# Shaping a nanobody against a DM2 domain

The target is a DM2 domain-containing protein, and the sequence here may be just one domain of it. Its binding site is largely helical, with aromatic and other hydrophobic side chains bordered by positive charges.

Target sequence: MAKTPAAPKKADAPKEAGAKPNGLQQPLKPSAELAAIVGDKPLPRGEVVSKVWEHIKKNNLQNPQNKREIVADEKLKKVFGVDKCSMFEMNKHLAKHLSA

Starting nanobody: QLQLVESGGGLVQPGGSLRLSCEASGFISGILYEGWYRQAPGKQRELVAFILPNGMENYADSVKGRFTISRDNAKNTVYLQMNSLRPEDTAIYYCAADRVAGDTVRIYWGKGTPVTVSS

Predicted structure:
Amino acid sequence: MAKTPAAPKKADAPKEAGAKPNGLQQPLKPSAELAAIVGDKPLPRGEVVSKVWEHIKKNNLQNPQNKREIVADEKLKKVFGVDKCSMFEMNKHLAKHLSA
Amino acid sequence: QLQLVESGGGLVQPGGSLRLSCEASGFISGILYEGWYRQAPGKQRELVAFILPNGMENYADSVKGRFTISRDNAKNTVYLQMNSLRPEDTAIYYCAADRVAGDTVRIYWGKGTPVTVSS
């Protein structure tokens, strides 16, 4: 049987485990680049993702042959740093553009 | 850990219906997406539908009007009602959730539930 992945070093407990429990609607400040899409008022992460999806749908930014892929327009390129990414990779980019 | 368990798959005739369930348990805080994906043999896994925290639903064009995603927050369960099923809907259906913890975002997948639509 493959035991493929050698277990990674698990020395670091995830620091976030106790810091962001569900039920917290912590407003986060968008970067200037993200604010061009979601506005500059602090808002919770779920709201950011929802507003970005409103932008994606309004501008038809999903790849029609692969709806998981987002093809960035000018505004999203400044947030992603690349021309396209998956909807899951997008959330990683969004996280980097939000701060407490 | 976040765990996702699908149920409700099976064999059904064309024109029939199935309802898939995906129950989330464990660390459920911070979920950004909850949704359904499918993979037919030899094809890439494709988006079927997802639901956002504000309730916005998104569907693949091939399933619009036939499939409905919904969420029961009290049960931490997302459903996919599949009506007017066709042979091309045959696939393994996966539940997935994208979860934020601190600065990281991770996707979690269920094991899949097979759906076969044939006479």

Residues are numbered sequentially along each chain, not by an antibody scheme. Every structure and outcome here comes from computation, and none from experiment.

At the start, the nanobody's three binding loops, CDR1 to CDR3, gather around target W53, M87, F88 and N91, while its framework meets target K67 and R68. Mutations are always in the binder. Each variant is built from and compared with the reference, the best design so far.

## The aromatic patch and CDR3

Q: Would D98A in CDR3 be a gain or a loss for binding?

A: Neither one, by prediction, so the starting design remains the reference. Aspartate rests against target F88 and hydrogen bonds to target N91. Alanine keeps only the F88 contact. New contacts from binder M56 and E57 may offset the missing bond.

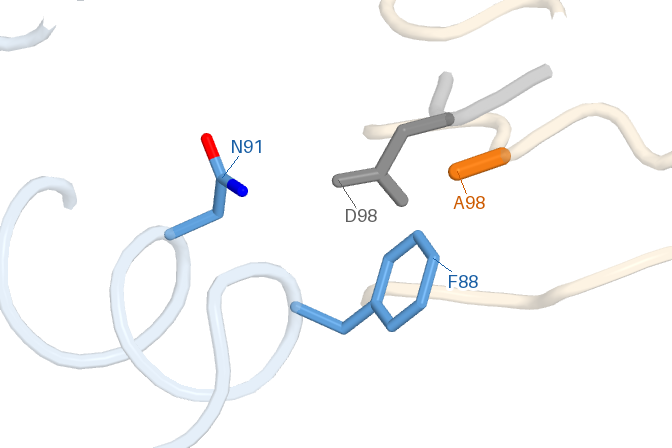
D98A beside target F88 and N91, with the old side chain gray, the new one orange and target residues blue. Only one of the repeated predictions is pictured each time, with dashes for its possible hydrogen bonds; the description keeps to bonds found in a majority of the models.

Q: Does F50L in CDR2 compromise binding?

A: Yes, predicted binding is compromised. Phenylalanine lies against target W53 and M87, whereas the leucine variant cannot be placed reliably. A broad ring probably suits these neighbors better than a smaller, branched side chain.

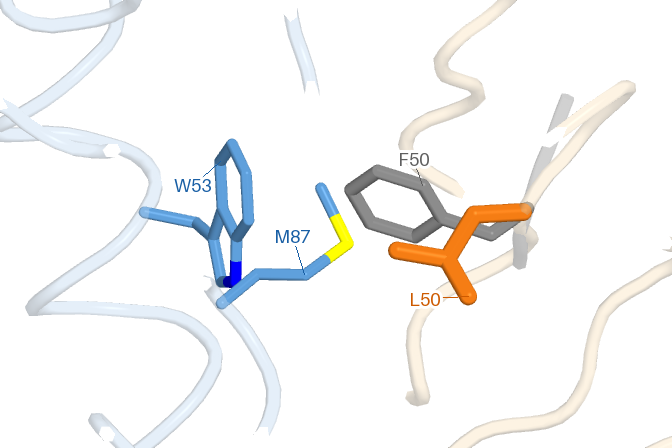
F50L with target W53 and M87.

Q: What is the expected binding outcome of R99I in CDR3?

A: Probably much improved binding, and R99I is carried forward in the new reference. Neither side chain has a lasting contact with the target, so contacts do not explain the gain. Isoleucine may favor a useful loop shape.

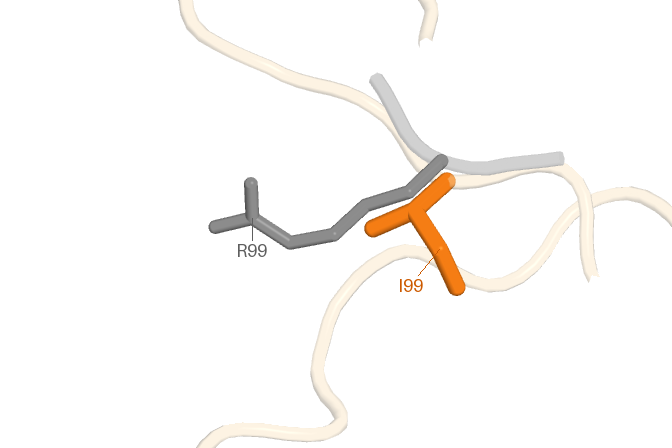
R99I, with no target residue near enough to draw.

Q: Could R106Y in CDR3 give the binder a tighter hold?

A: No, the predicted hold is far looser. Arginine has no steady partner on the target, and tyrosine only grazes target D12, P14 and F88. Meanwhile, binder Y33 and Y37 lose their packing against F88, suggesting that a peripheral change disturbs the center.

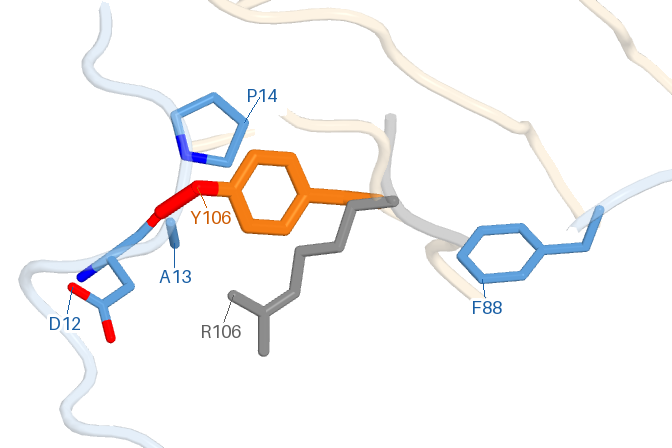
R106Y with target D12, A13, P14 and F88.

Q: Would D98F be a gain or a loss?

A: A large predicted loss. Phenylalanine touches target M87, F88 and N91 but cannot make aspartate's hydrogen bond to N91. Binder Y33 also parts from target W53, so the bulky ring may crowd its neighbors.

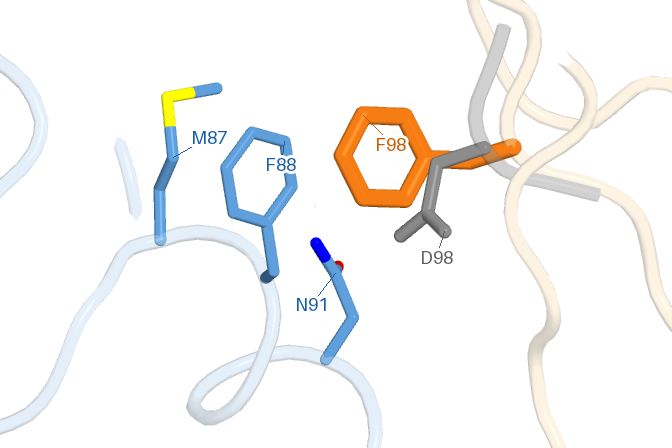
D98F with target M87, F88 and N91.

Q: Does Y33F in CDR1 compromise binding?

A: Yes, severely, according to the prediction. Tyrosine nestles among target W53, M87, F88 and N91, hydrogen bonding to W53 and the M87 backbone. Phenylalanine retains only the packing against M87. The two differ by a hydroxyl, which appears to anchor the whole ring.

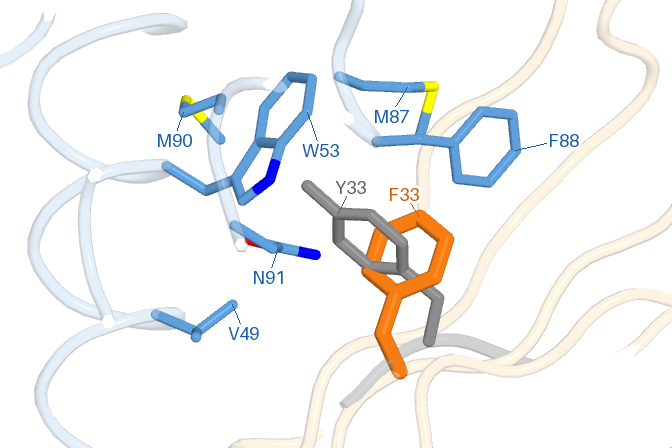
Y33F with target residues including W53, M87, F88 and N91.

Q: What is the expected outcome of D98A/A101V in CDR3?

A: Probably greatly diminished binding. Binder position 98 gives up its packing on target F88 and its bond to target N91, which it now only brushes. Position 101 has no stable contact before or after. The binder shifts, and this pair alone cannot show which mutation is responsible.

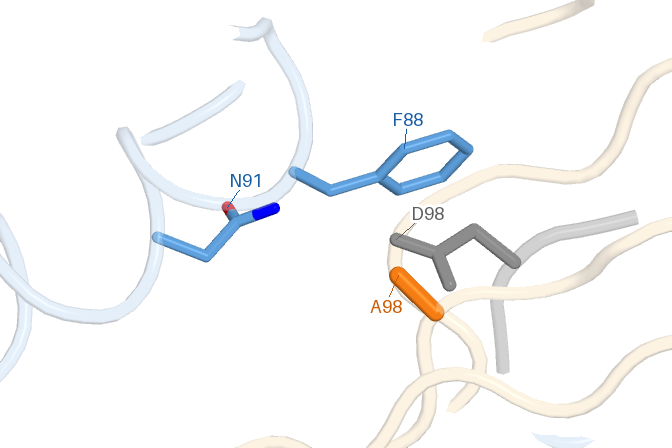
The D98A mutation of the pair, with target F88 and N91.

Q: Could D98A alone tighten the hold, now that the reference carries R99I?

A: No, the modelled hold is far looser, so A101V is not needed for a large loss. Alanine again keeps target F88 and forfeits the bond to target N91. That bond may matter more in a loop containing I99: a mutation tolerated in one background can be costly in another.

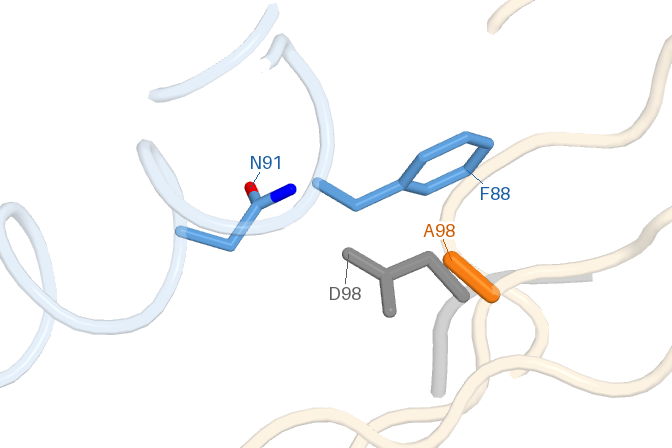
D98A with target F88 and N91.

## CDR1 and the far end of CDR3

Q: Would L32P in CDR1 be a gain or a loss?

A: A large loss in predicted binding. Leucine spans target L24, R45, V49 and N91, while proline scarcely reaches V49. Proline probably leaves this surface uncovered, and it may also constrain the loop's backbone.

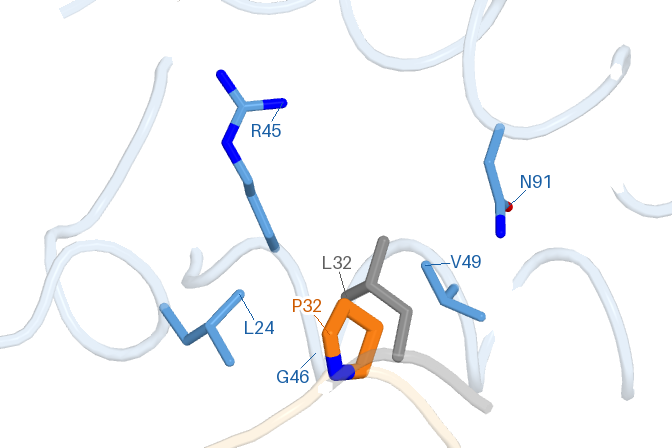
L32P with target L24, R45, G46, V49 and N91.

Q: Does T104R/R106Y in CDR3 compromise binding?

A: Yes, computed binding is badly compromised. Binder position 104 loses its faint contacts with target K92 and A95, while the new tyrosine settles against target D12, A13 and P14. The binder moves, and its Y33, Y37 and D98 all stop packing against target F88. The added peripheral contacts seem a poor exchange.

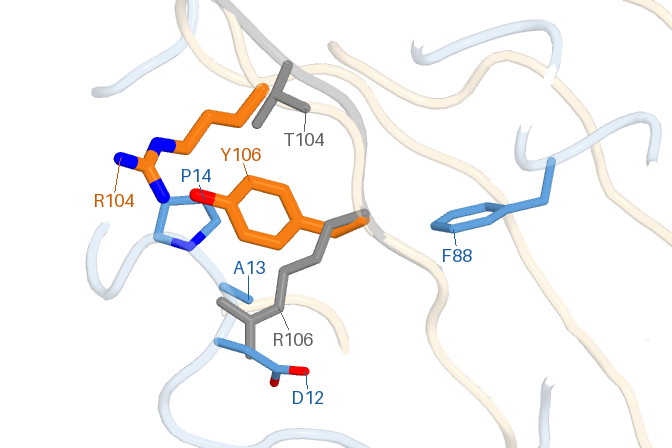
T104R/R106Y with target D12, A13, P14 and F88, the old binder overlaid on the new pose.

Q: What is the expected binding outcome of V105D/R106Y?

A: Probably much weaker binding. Valine lies against target N91 and K92. Aspartate keeps K92 and adds a salt bridge to target R45, but the tyrosine finds no steady partner and the pose changes. R106Y is damaging alone, so this result says little about V105D itself.

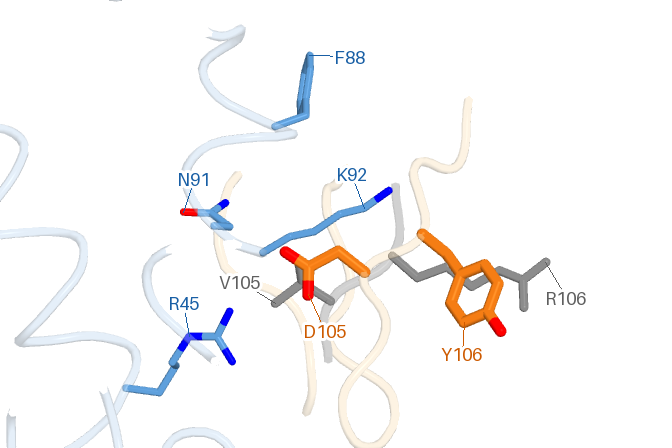
V105D/R106Y with target R45, F88, N91 and K92.

Q: Could L32N give the binder a tighter hold?

A: No, a far looser hold is predicted. Asparagine preserves leucine's contacts with target V49 and N91 but loses L24 and R45. It is close to leucine in size yet polar, which, together with the proline result, suggests a need for both hydrophobicity and reach.

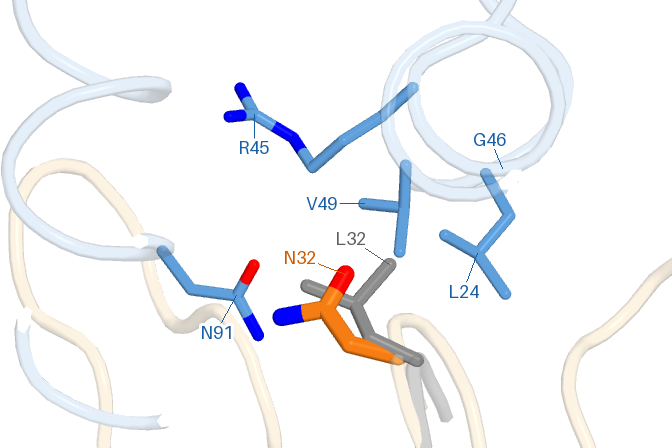
L32N with target L24, R45, G46, V49 and N91.

Q: Would S29N in CDR1 be a gain or a loss?

A: A predicted loss. Serine skims target P21, N22 and G23, and asparagine skims only N22. Such faint contacts do not readily explain the result.

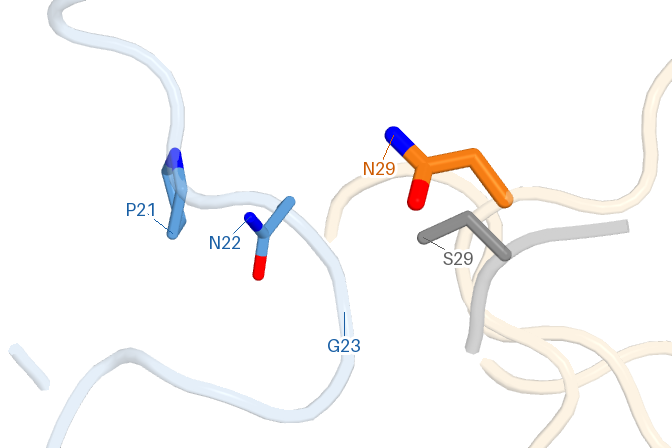
S29N with target P21, N22 and G23.

Q: Does V105D/I107E in CDR3 compromise binding?

A: It doesn't; it strengthens predicted binding, and both mutations join R99I in the reference. D105 trades valine's packing on target N91 and K92 for a salt bridge to target R45. E107 keeps isoleucine's contact with target F88 and adds a salt bridge to target R68.

Elsewhere, binder Y37 gains a hydrogen bond to R68, and binder Y33 bonds to the F88 backbone in place of target W53 and M87. Pairing acids with the target's arginines plausibly drives the gain, though neither mutation is tested alone.

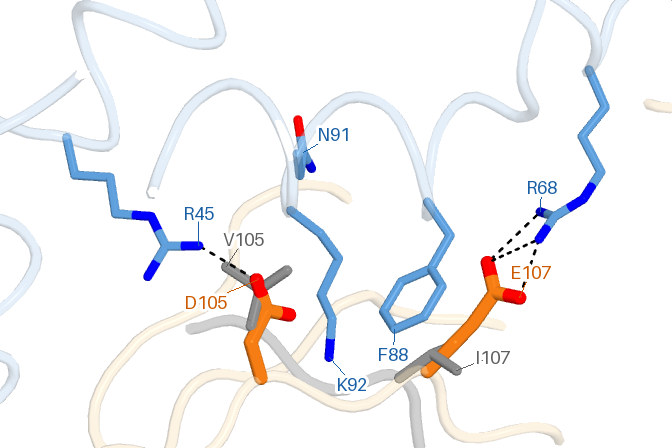
V105D/I107E with target R45, R68, F88, N91 and K92.

## Along the target helix from R45 to W53

Q: What is the expected outcome of V100P in CDR3?

A: Probably sharply diminished binding. Valine lightly touches target L24 and R45, and proline sits more firmly against L24. However, the binder shifts, and target R68 loses both its salt bridge to binder E107 and its hydrogen bond to binder Y37. Proline's restricted backbone may reshape the loop.

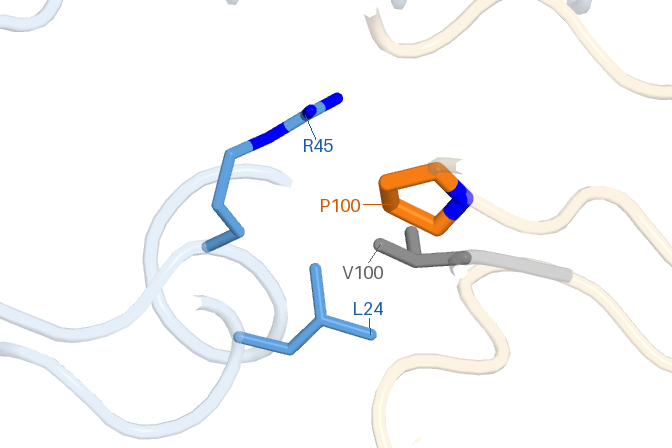
V100P with target L24 and R45.

Q: Could I28T/P53A, in CDR1 and CDR2, tighten the hold?

A: No, the computed hold is far looser. Threonine loses isoleucine's glancing contact with target A19, and alanine loses proline's packing against target G46. As the pose moves, binder N54 loses its packing and backbone hydrogen bond with target S50. Proline may brace CDR2, but the two mutations' effects cannot be separated.

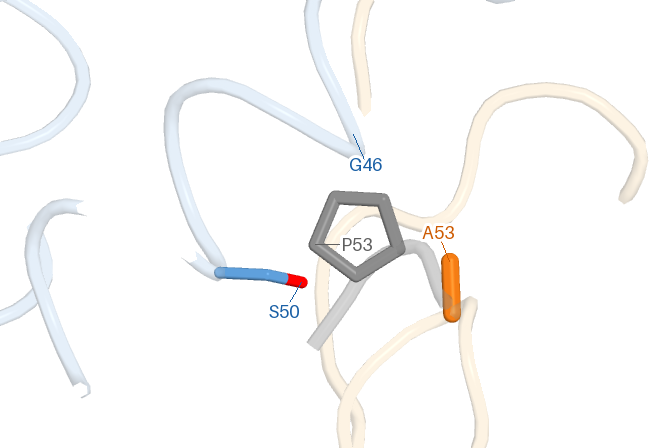
The P53A mutation of the pair, with target G46 and S50.

Q: Would L52K in CDR2 be a gain or a loss?

A: A large predicted loss. Leucine rests on target W53, while the lysine variant yields no dependable binding arrangement. Putting a positive charge at a hydrophobic contact, in an already basic site, is probably unfavorable.

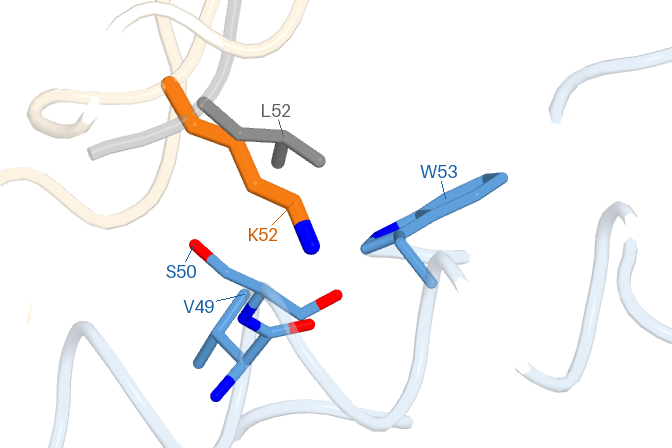
L52K overlaid on the earlier design's pose, with target V49, S50 and W53.

Q: Does F50M compromise binding?

A: Yes, binding is predicted to weaken. Methionine touches target W53 and M87 as phenylalanine does, although binder N54 loses a hydrogen bond to target S50. Since leucine also falls short here, the flat aromatic shape seems to matter beyond hydrophobicity alone.

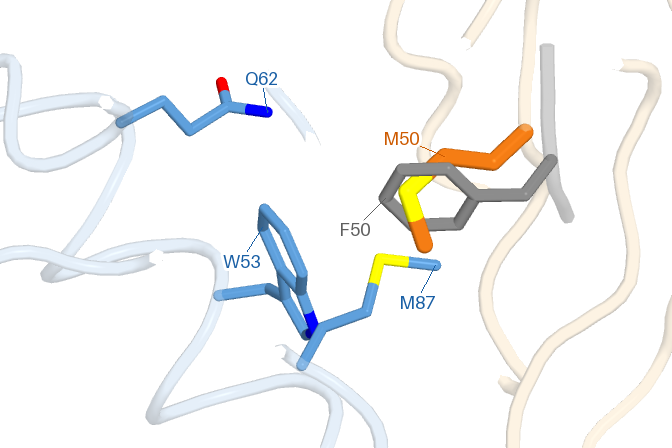
F50M with target W53, Q62 and M87.

## The whole interface

The best design overall is R99I/V105D/I107E, with a confidently modelled interface and far better predicted binding than the start.

Final sequence: QLQLVESGGGLVQPGGSLRLSCEASGFISGILYEGWYRQAPGKQRELVAFILPNGMENYADSVKGRFTISRDNAKNTVYLQMNSLRPEDTAIYYCAADIVAGDTDREYWGKGTPVTVSS

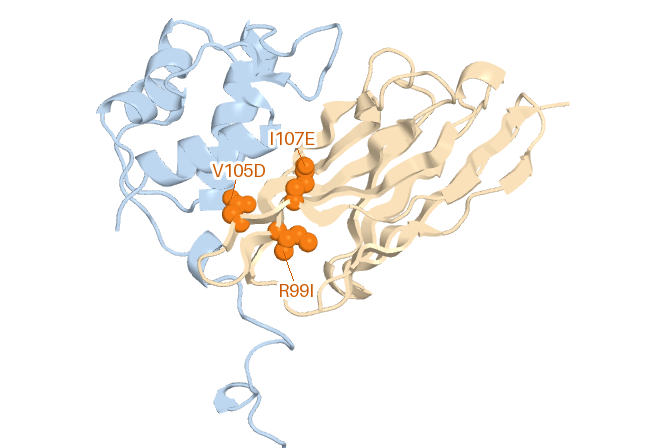
The final complex, with the target pale blue, the binder pale orange and side chains that differ from the start as orange spheres.

The predictions favor a binder that covers the target's hydrophobic center. That means leucine at binder position 32 against target L24 and V49, tyrosine with its hydroxyl at 33 beside target M87 and F88, and phenylalanine at 50 and leucine at 52 against target W53. In CDR3, they favor isoleucine over arginine at 99 and, alongside it, aspartate at 98 to bond with target N91.

Around that center, they favor acids facing the target's positive charges: binder D105 and E107 together, meeting target R45 and R68. Binder D61 pairs similarly with target K67, though it is never varied.

The predictions argue against proline at binder positions 32 and 100, asparagine at 29 or 32, lysine at 52, and bulky rings at 98 or 106. They also warn against new peripheral contacts that come at the expense of packing on target F88.